Student: The target is the Spo0E like sporulation regulatory protein from Sporobacter termitidis.

Target sequence: MRMGGIHMKKYDDMSTEELNNEIKRLKDLLEEVIEEREMIFSTTGIHRSVQYHVVKYETEINEIKENIDHISRLAEGRAAM

Starting minibinder: SGLTPEEREELERRKAIGKREWLVRRARRSRNEDFRREVASVSEEDFLAMPVAEQQATIMRFVPALIGAREAARAQ

A model of the two together, with the target as the first chain:
């Protein structure tokens, strides 16, 4: 695992059940990352010293959402076969 | 609003306690021993005695460790 997006290759070897389990795991992770962002940033405005951390959280959240969408489509495509 | 000044102060105190307790719980799950030790050294009394800005700075000090712990878990 090196970069975002490379995760997609390992999903080709998963069964439909394994894909669905991964979707559940990612949804739980997404909720956890969102909670962490809210705990860390909820009481202050954005200062220059923390701006790159804010971007990192937003990037991670978007990546998780995109992976969920991709895996969901993959699982649905296998079920239709 | 509907809250007295005393009720609002108590609500803010509860929020600060909850935020520190959340950080403690996250540190307990980490394999980073220095992170766990440093978070444990921030007592509830010391944290509540800080102005809100210092409370926030204290939490921000641990953000890299929080992110690092999650990235390490993904690699496994």
């Amino acid at each position: 695992m090196r970069m975002g997006g490379i995760h997609m290759k390992k999903y080709d070897d998963m069964s439909t059940e394994e894909l669905n389990n991964e979707i559940k795991r990612l949804k739980d992770l997404l909720e956890e990352v969102i909670e962490e962002r809210e705990m860390i940033f909820s009481t202050t405005g954005i200062h220059r010293s923390v701006q790159y951390h804010v971007v990192k959280y937003e990037t991670e959240i978007n990546e998780i959402k995109e992976n969920i969408d991709h895996i969901s489509r993959l699982a649905e495509g296998r079920a239709a076969m | 609003s509907g809250l007295t000044p005393e009720e609002r102060e108590e609500l803010e105190r509860r929020k600060a306690i909850g935020k520190r307790e959340w950080l403690v719980r996250r540190a307990r799950r980490s394999r980073n021993e220095d992170f766990r030790r440093e978070v444990a050294s921030v007592s509830e009394e010391d944290f509540l005695a800080m102005p809100v800005a210092e409370q926030q700075a204290t939490i921000m000090r641990f953000v890299p460790a929080l992110i690092g712990a999650r990235e390490a878990a993904r690699a496994q």

All structures and outcomes here are computed predictions, plausible but unverified by measurement.

Is there any binding benefit from V63L?

Tutor: None. It's a predicted liability. The binder's Val63 rests against the target's Ile40 and His53, and with leucine the binder can't be placed reliably. The longer side chain may not fit there.

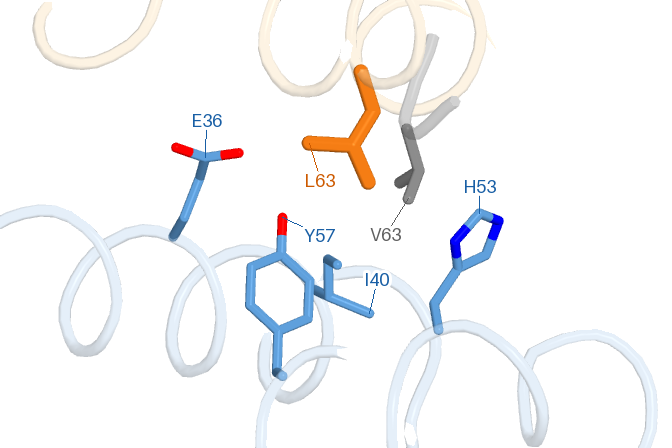
V63L, with the old side chain in gray, the new one in orange, and target residues Glu36, Ile40, His53 and Tyr57 in blue. Only one of the repeated predictions is pictured each time, with dashes for its possible hydrogen bonds; the text goes by what most predictions agree on, which may be fewer bonds.

Student: Does K19Q/R70E/R74H/A75L hurt binding?

Tutor: Yes, predicted binding suffers badly, and no dependable complex emerges. In the template, our best design so far, Arg70 forms salt bridges with the target's Glu36 and Glu60, and Arg74 also pairs with Glu60. A glutamate at 70 probably repels those acids, though this round doesn't isolate it.

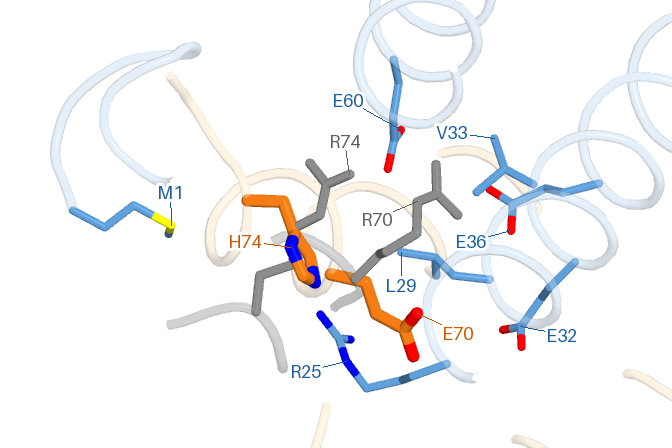
R70E and R74H laid onto the template's pose, with target residues including Glu32, Glu36 and Glu60.

Student: Would swapping the template for R26M/Q56V/L66A/I67F improve our hit?

Tutor: No, it's a large predicted setback, with the binder's placement uncertain. Methionine can't make Arg26's salt bridges to the target's Glu32, Glu35 and Glu36, and valine can't replace Gln56's hydrogen bond to the backbone of target Ile40. Two packing side chains also change size, so the blame may be shared.

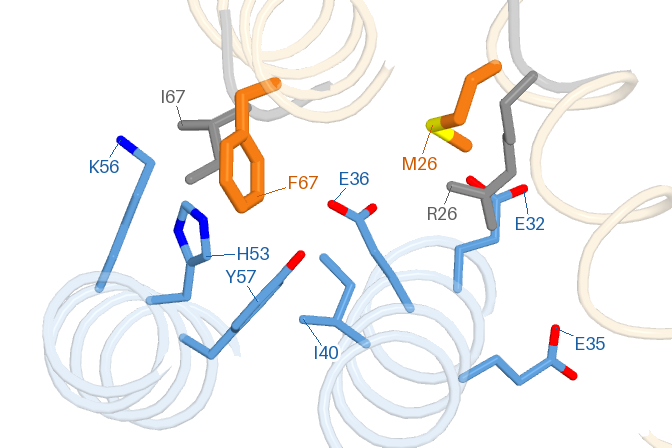
I67F and R26M, with target residues including Glu32, Glu35, Glu36, Lys56 and Tyr57.

Student: Any binding benefit from P64F?

Tutor: Yes, a large predicted benefit, and this becomes the template. Pro64, in the binder's fourth helix, has no steady partner, whereas phenylalanine lies against Val50 in a target loop. The binder shifts: its Leu23 meets target Met39, and its Met60 moves from Val50 to target Thr43 and Thr44, while its Trp22 and Gln56 let go of target Ile40. The gain plausibly comes from covering a nonpolar patch, and perhaps from removing a helical proline.

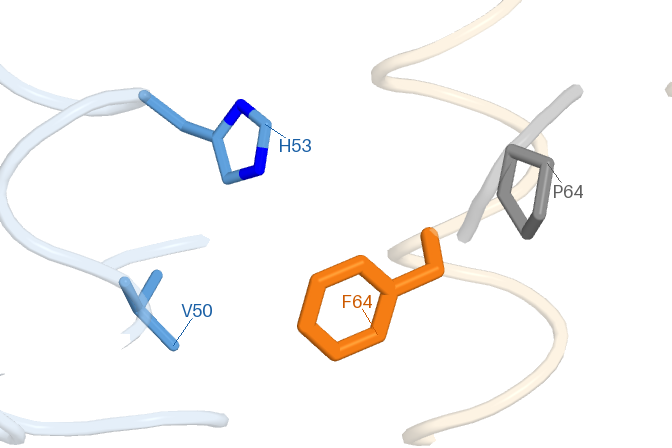
P64F, with the old binder laid onto the new pose, beside target Val50 and His53.

Student: Does L66Y hurt binding?

Tutor: Yes, it hurts modelled binding. Tyrosine keeps leucine's contact with the target's Glu36 and adds a hydrogen bond to it. However, binder Leu23 leaves target Met39, and binder Arg26 trades target Glu32 for Glu35. Accommodating the ring may cost more than the new bond returns.

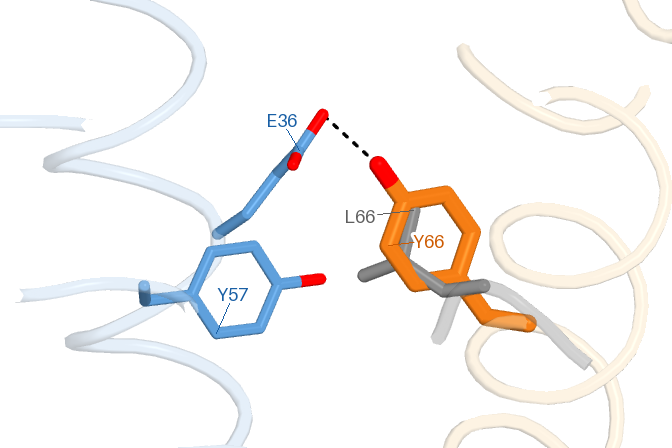
L66Y beside target Glu36 and Tyr57.

Student: Would moving to L66K improve our hit?

Tutor: No, it's a major predicted setback. Lysine forms salt bridges with the target's Glu32 and Glu36, but the binder's Trp22 and Arg26 both lose Glu36, and its Val63 loses target Thr43. The added charge seems to compete for an acid that already has partners.

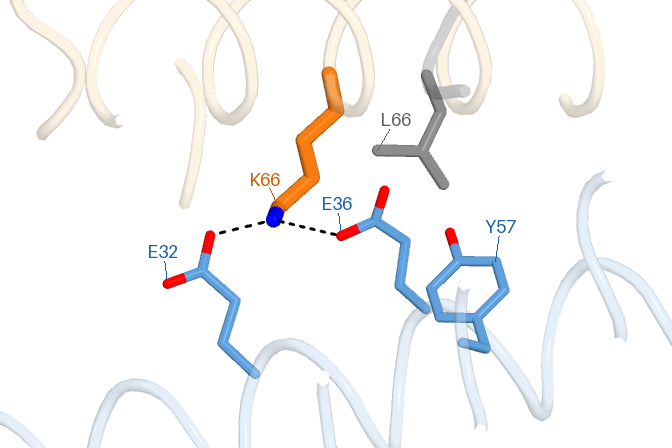
L66K beside target Glu32, Glu36 and Tyr57.

Student: Any binding benefit from F64Y?

Tutor: No predicted benefit, no harm, so Phe64 stays. Tyrosine holds the contact with the target's Val50 and adds a hydrogen bond to its Ser49. The ring probably does the work, since a hydroxyl must give up bonds to water to make a new one.

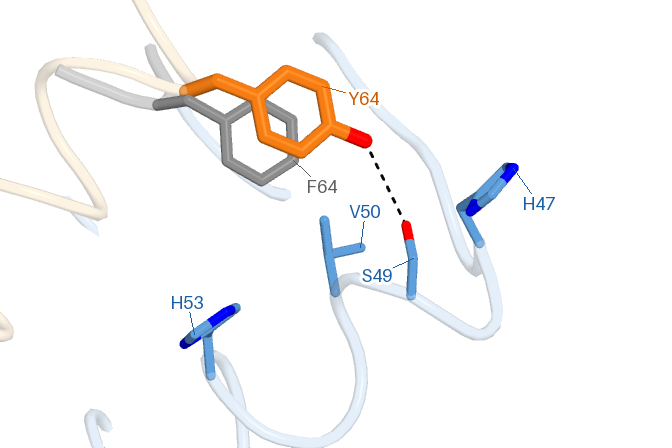
F64Y beside target His47, Ser49, Val50 and His53.

Student: Does L23N hurt binding?

Tutor: Yes, severely in the prediction, which no longer settles on a complex. Leu23, in the binder's first helix, leans on the target's Met39. A polar amide is probably a poor partner for that greasy side chain.

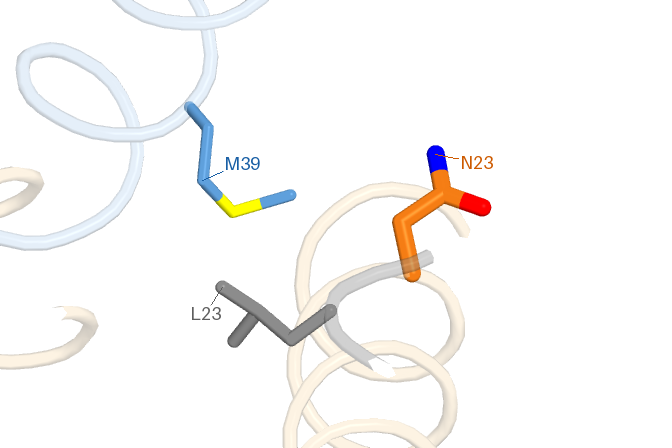
L23N laid onto the template's pose, beside target Met39.

Student: Would L66I/I67F/R70I/E71K improve on the template?

Tutor: No, it's a large computed setback, without a trustworthy binding arrangement. The template's Ile67 sits against target Ile40 and His53, its Arg70 bridges to target Glu32, Glu36 and Glu60, and its Glu71 pairs with target Lys56. Removing one charge and reversing another likely hurts, but altered packing could too.

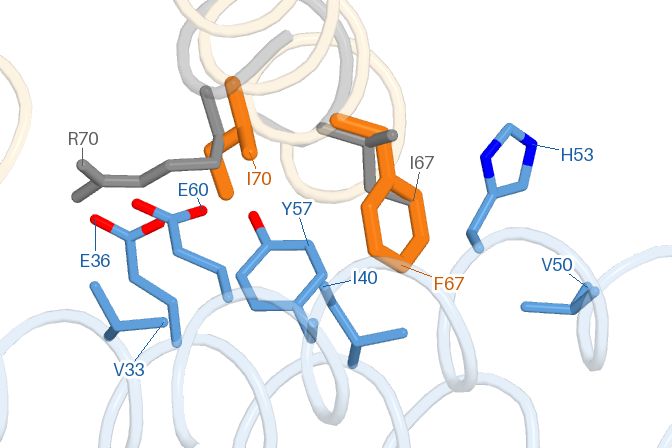
R70I and I67F laid onto the template's pose, with target residues including Glu36, Ile40, His53 and Glu60.

Student: Any binding benefit from K19R/M60W/I67A/R70H?

Tutor: None. It's a serious predicted liability, and the binder's position becomes unclear. Alanine offers the target's Ile40 and His53 little surface, the mostly neutral histidine is a weak partner for its glutamates, and tryptophan may crowd its Thr43 and Thr44. Any of these could contribute.

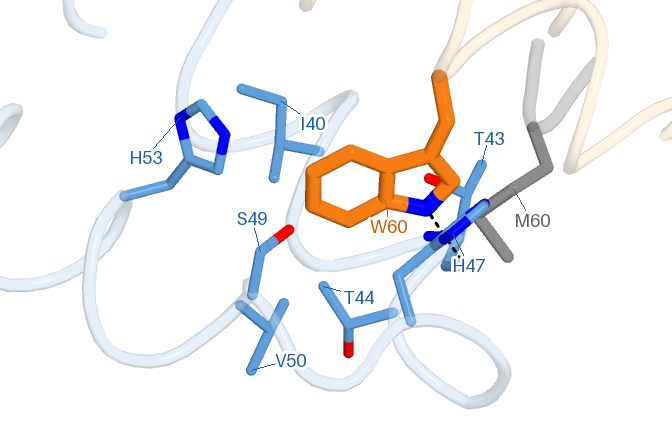
M60W, with target residues including Ile40, Thr43, Thr44 and Val50.

Student: Does K19W/L23M/R70P/E71H hurt binding?

Tutor: Yes, expected binding falls sharply, leaving no reliable contacts to inspect. Proline removes Arg70's charge and may distort the fourth helix. The other edits alter residues that touch the target's Met39, Ser42, His53 and Lys56, so proline is only one suspect.

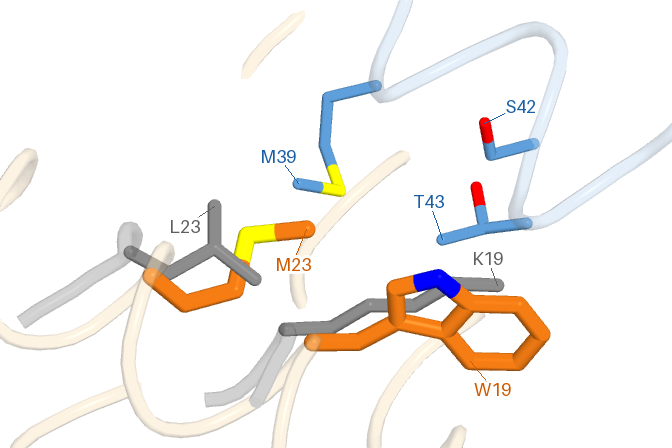
K19W and L23M beside target Met39, Ser42 and Thr43.

Student: Would swapping in G18S/K19E/R31D/F64Y improve our hit?

Tutor: No, it's predicted to be a lateral change, and the template stays. Binder Glu19 still touches target Met39, and hydrogen-bonds to target Thr43 in place of the Ser42 backbone, which binder Lys15 picks up. Binder Tyr64 again reaches target Ser49, while positions 18 and 31 make no lasting contact. In this combination, position 19 doesn't need a positive charge.

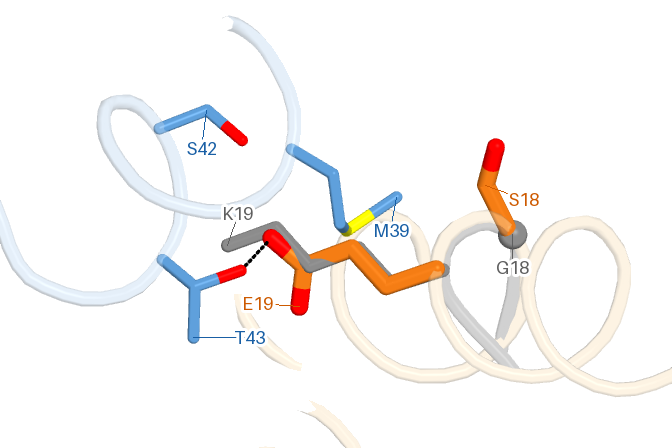
K19E and G18S, with target Met39, Ser42 and Thr43.

Student: Any binding benefit from I67K?

Tutor: None. It's a large modelled liability. Lysine still touches the target's Ile40 and His53, and hydrogen-bonds to His53 while binder Glu71 loses its own bond there. The likely cost is putting a charge where a nonpolar side chain fits.

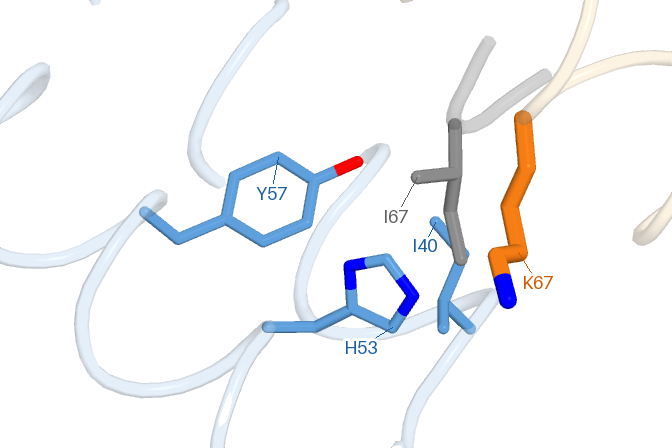
I67K beside target Ile40, His53 and Tyr57.

Student: Does L11A/K19R/L23F/Q56R hurt binding?

Tutor: No, it helps predicted binding, and all four edits enter the template. Binder Arg19 keeps the contact with target Met39 and the bond to the Ser42 backbone, and adds packing and a hydrogen bond with target Thr43. Binder Phe23 takes over leucine's place against Met39, while Ala11 and Arg56 have no steady target partners. Elsewhere, binder Leu66 gains target Ile40, though binder Met60 and Val63 lose Thr43 and Met39 respectively. Positions 19 and 23 are plausible contributors, but neither is isolated.

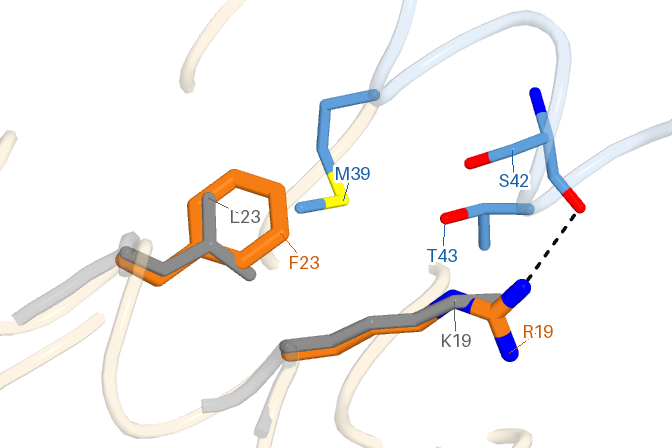
K19R and L23F beside target Met39, Ser42 and Thr43.

Student: Would replacing that template with R19E/D34T/L66P/E71A improve our hit?

Tutor: No, it's a severe predicted setback, with no well-defined complex. Proline replaces the leucine lying against target Glu36 and Ile40 and may kink the helix, while alanine removes the salt bridge to target Lys56. Glutamate at 19 is tolerated in an earlier round, so those two look likelier causes.

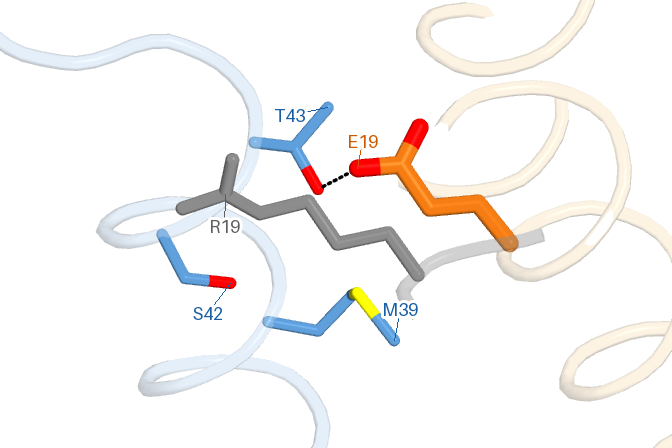
R19E beside target Met39, Ser42 and Thr43.

Student: Any binding benefit from I67T?

Tutor: None. Computed binding is far weaker. Threonine touches the target's His53 but not its Ile40. Binder Leu66 loses Ile40 too, and binder Arg26 and Arg70 lose their bridges to target Glu32. Together with the lysine result, this suggests position 67 needs nonpolar bulk.

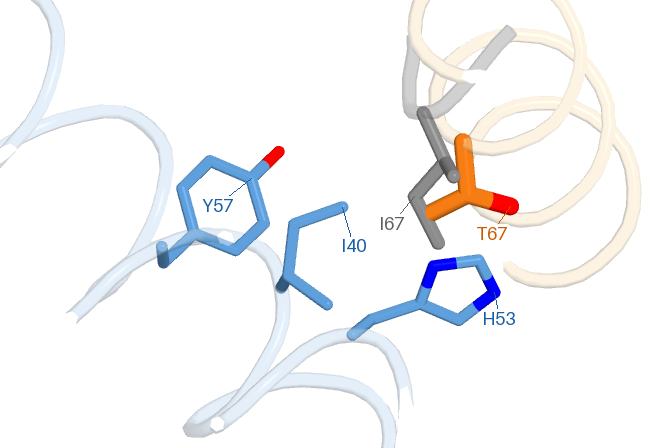
I67T beside target Ile40, His53 and Tyr57.

Student: Does L66F hurt binding?

Tutor: Yes, it's predicted to hurt a great deal. Phenylalanine keeps the contacts with target Glu36 and Ile40, but the salt bridges rearrange. Target Glu32 loses binder Arg26 and Arg70 and gains Arg29, while Arg26 picks up target Glu35. As with tyrosine, the ring may disturb its charged neighbors.

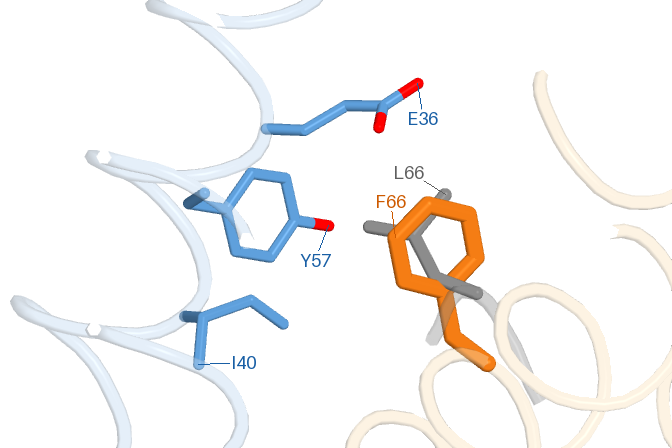
L66F beside target Glu36, Ile40 and Tyr57.

Student: Would swapping the template for L66V improve our hit?

Tutor: No, it's a large predicted setback. Valine still meets the target's Glu36 and Ile40, and the only loss is between binder Arg19 and target Met39. The contacts don't explain a drop this big.

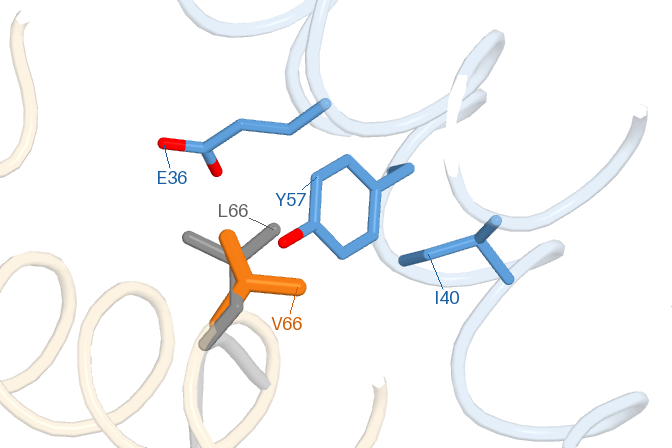
L66V beside target Glu36, Ile40 and Tyr57.

Student: Which design is best overall?

Tutor: The one carrying L11A/K19R/L23F/Q56R/P64F. It's predicted to bind far better than the start, with a confidently modelled interface.

Final sequence: SGLTPEEREEAERRKAIGRREWFVRRARRSRNEDFRREVASVSEEDFLAMPVAEQRATIMRFVFALIGAREAARAQ

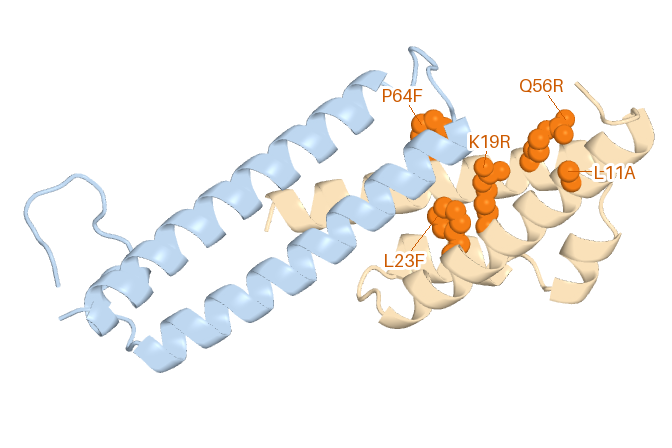
The final complex, with the target in pale blue, the binder in pale orange, and side chains that differ from the start as orange spheres.

Student: What does this target want from a binder?

Tutor: The predictions favor nonpolar packing flanked by salt bridges. On the binder's fourth helix, that means an aromatic ring at 64 against target Val50, with phenylalanine and tyrosine doing about equally well, and Val63, Leu66 and Ile67 around target Ile40. On the first helix, Trp22 and a hydrophobic residue at 23 cover target Met39, while the more tolerant position 19 hydrogen-bonds to target Ser42 or Thr43.

They also favor keeping binder Arg26, Arg70 and Arg74 facing the target's Glu32, Glu36 and Glu60, and binder Glu71 facing target Lys56, although those positions change only alongside others. They disfavor polar side chains at 23 or 67, leucine at 63, replacements for Leu66 and, probably, proline within the fourth helix. An extra hydrogen bond or salt bridge brings no predicted gain by itself, so check which existing contacts it displaces.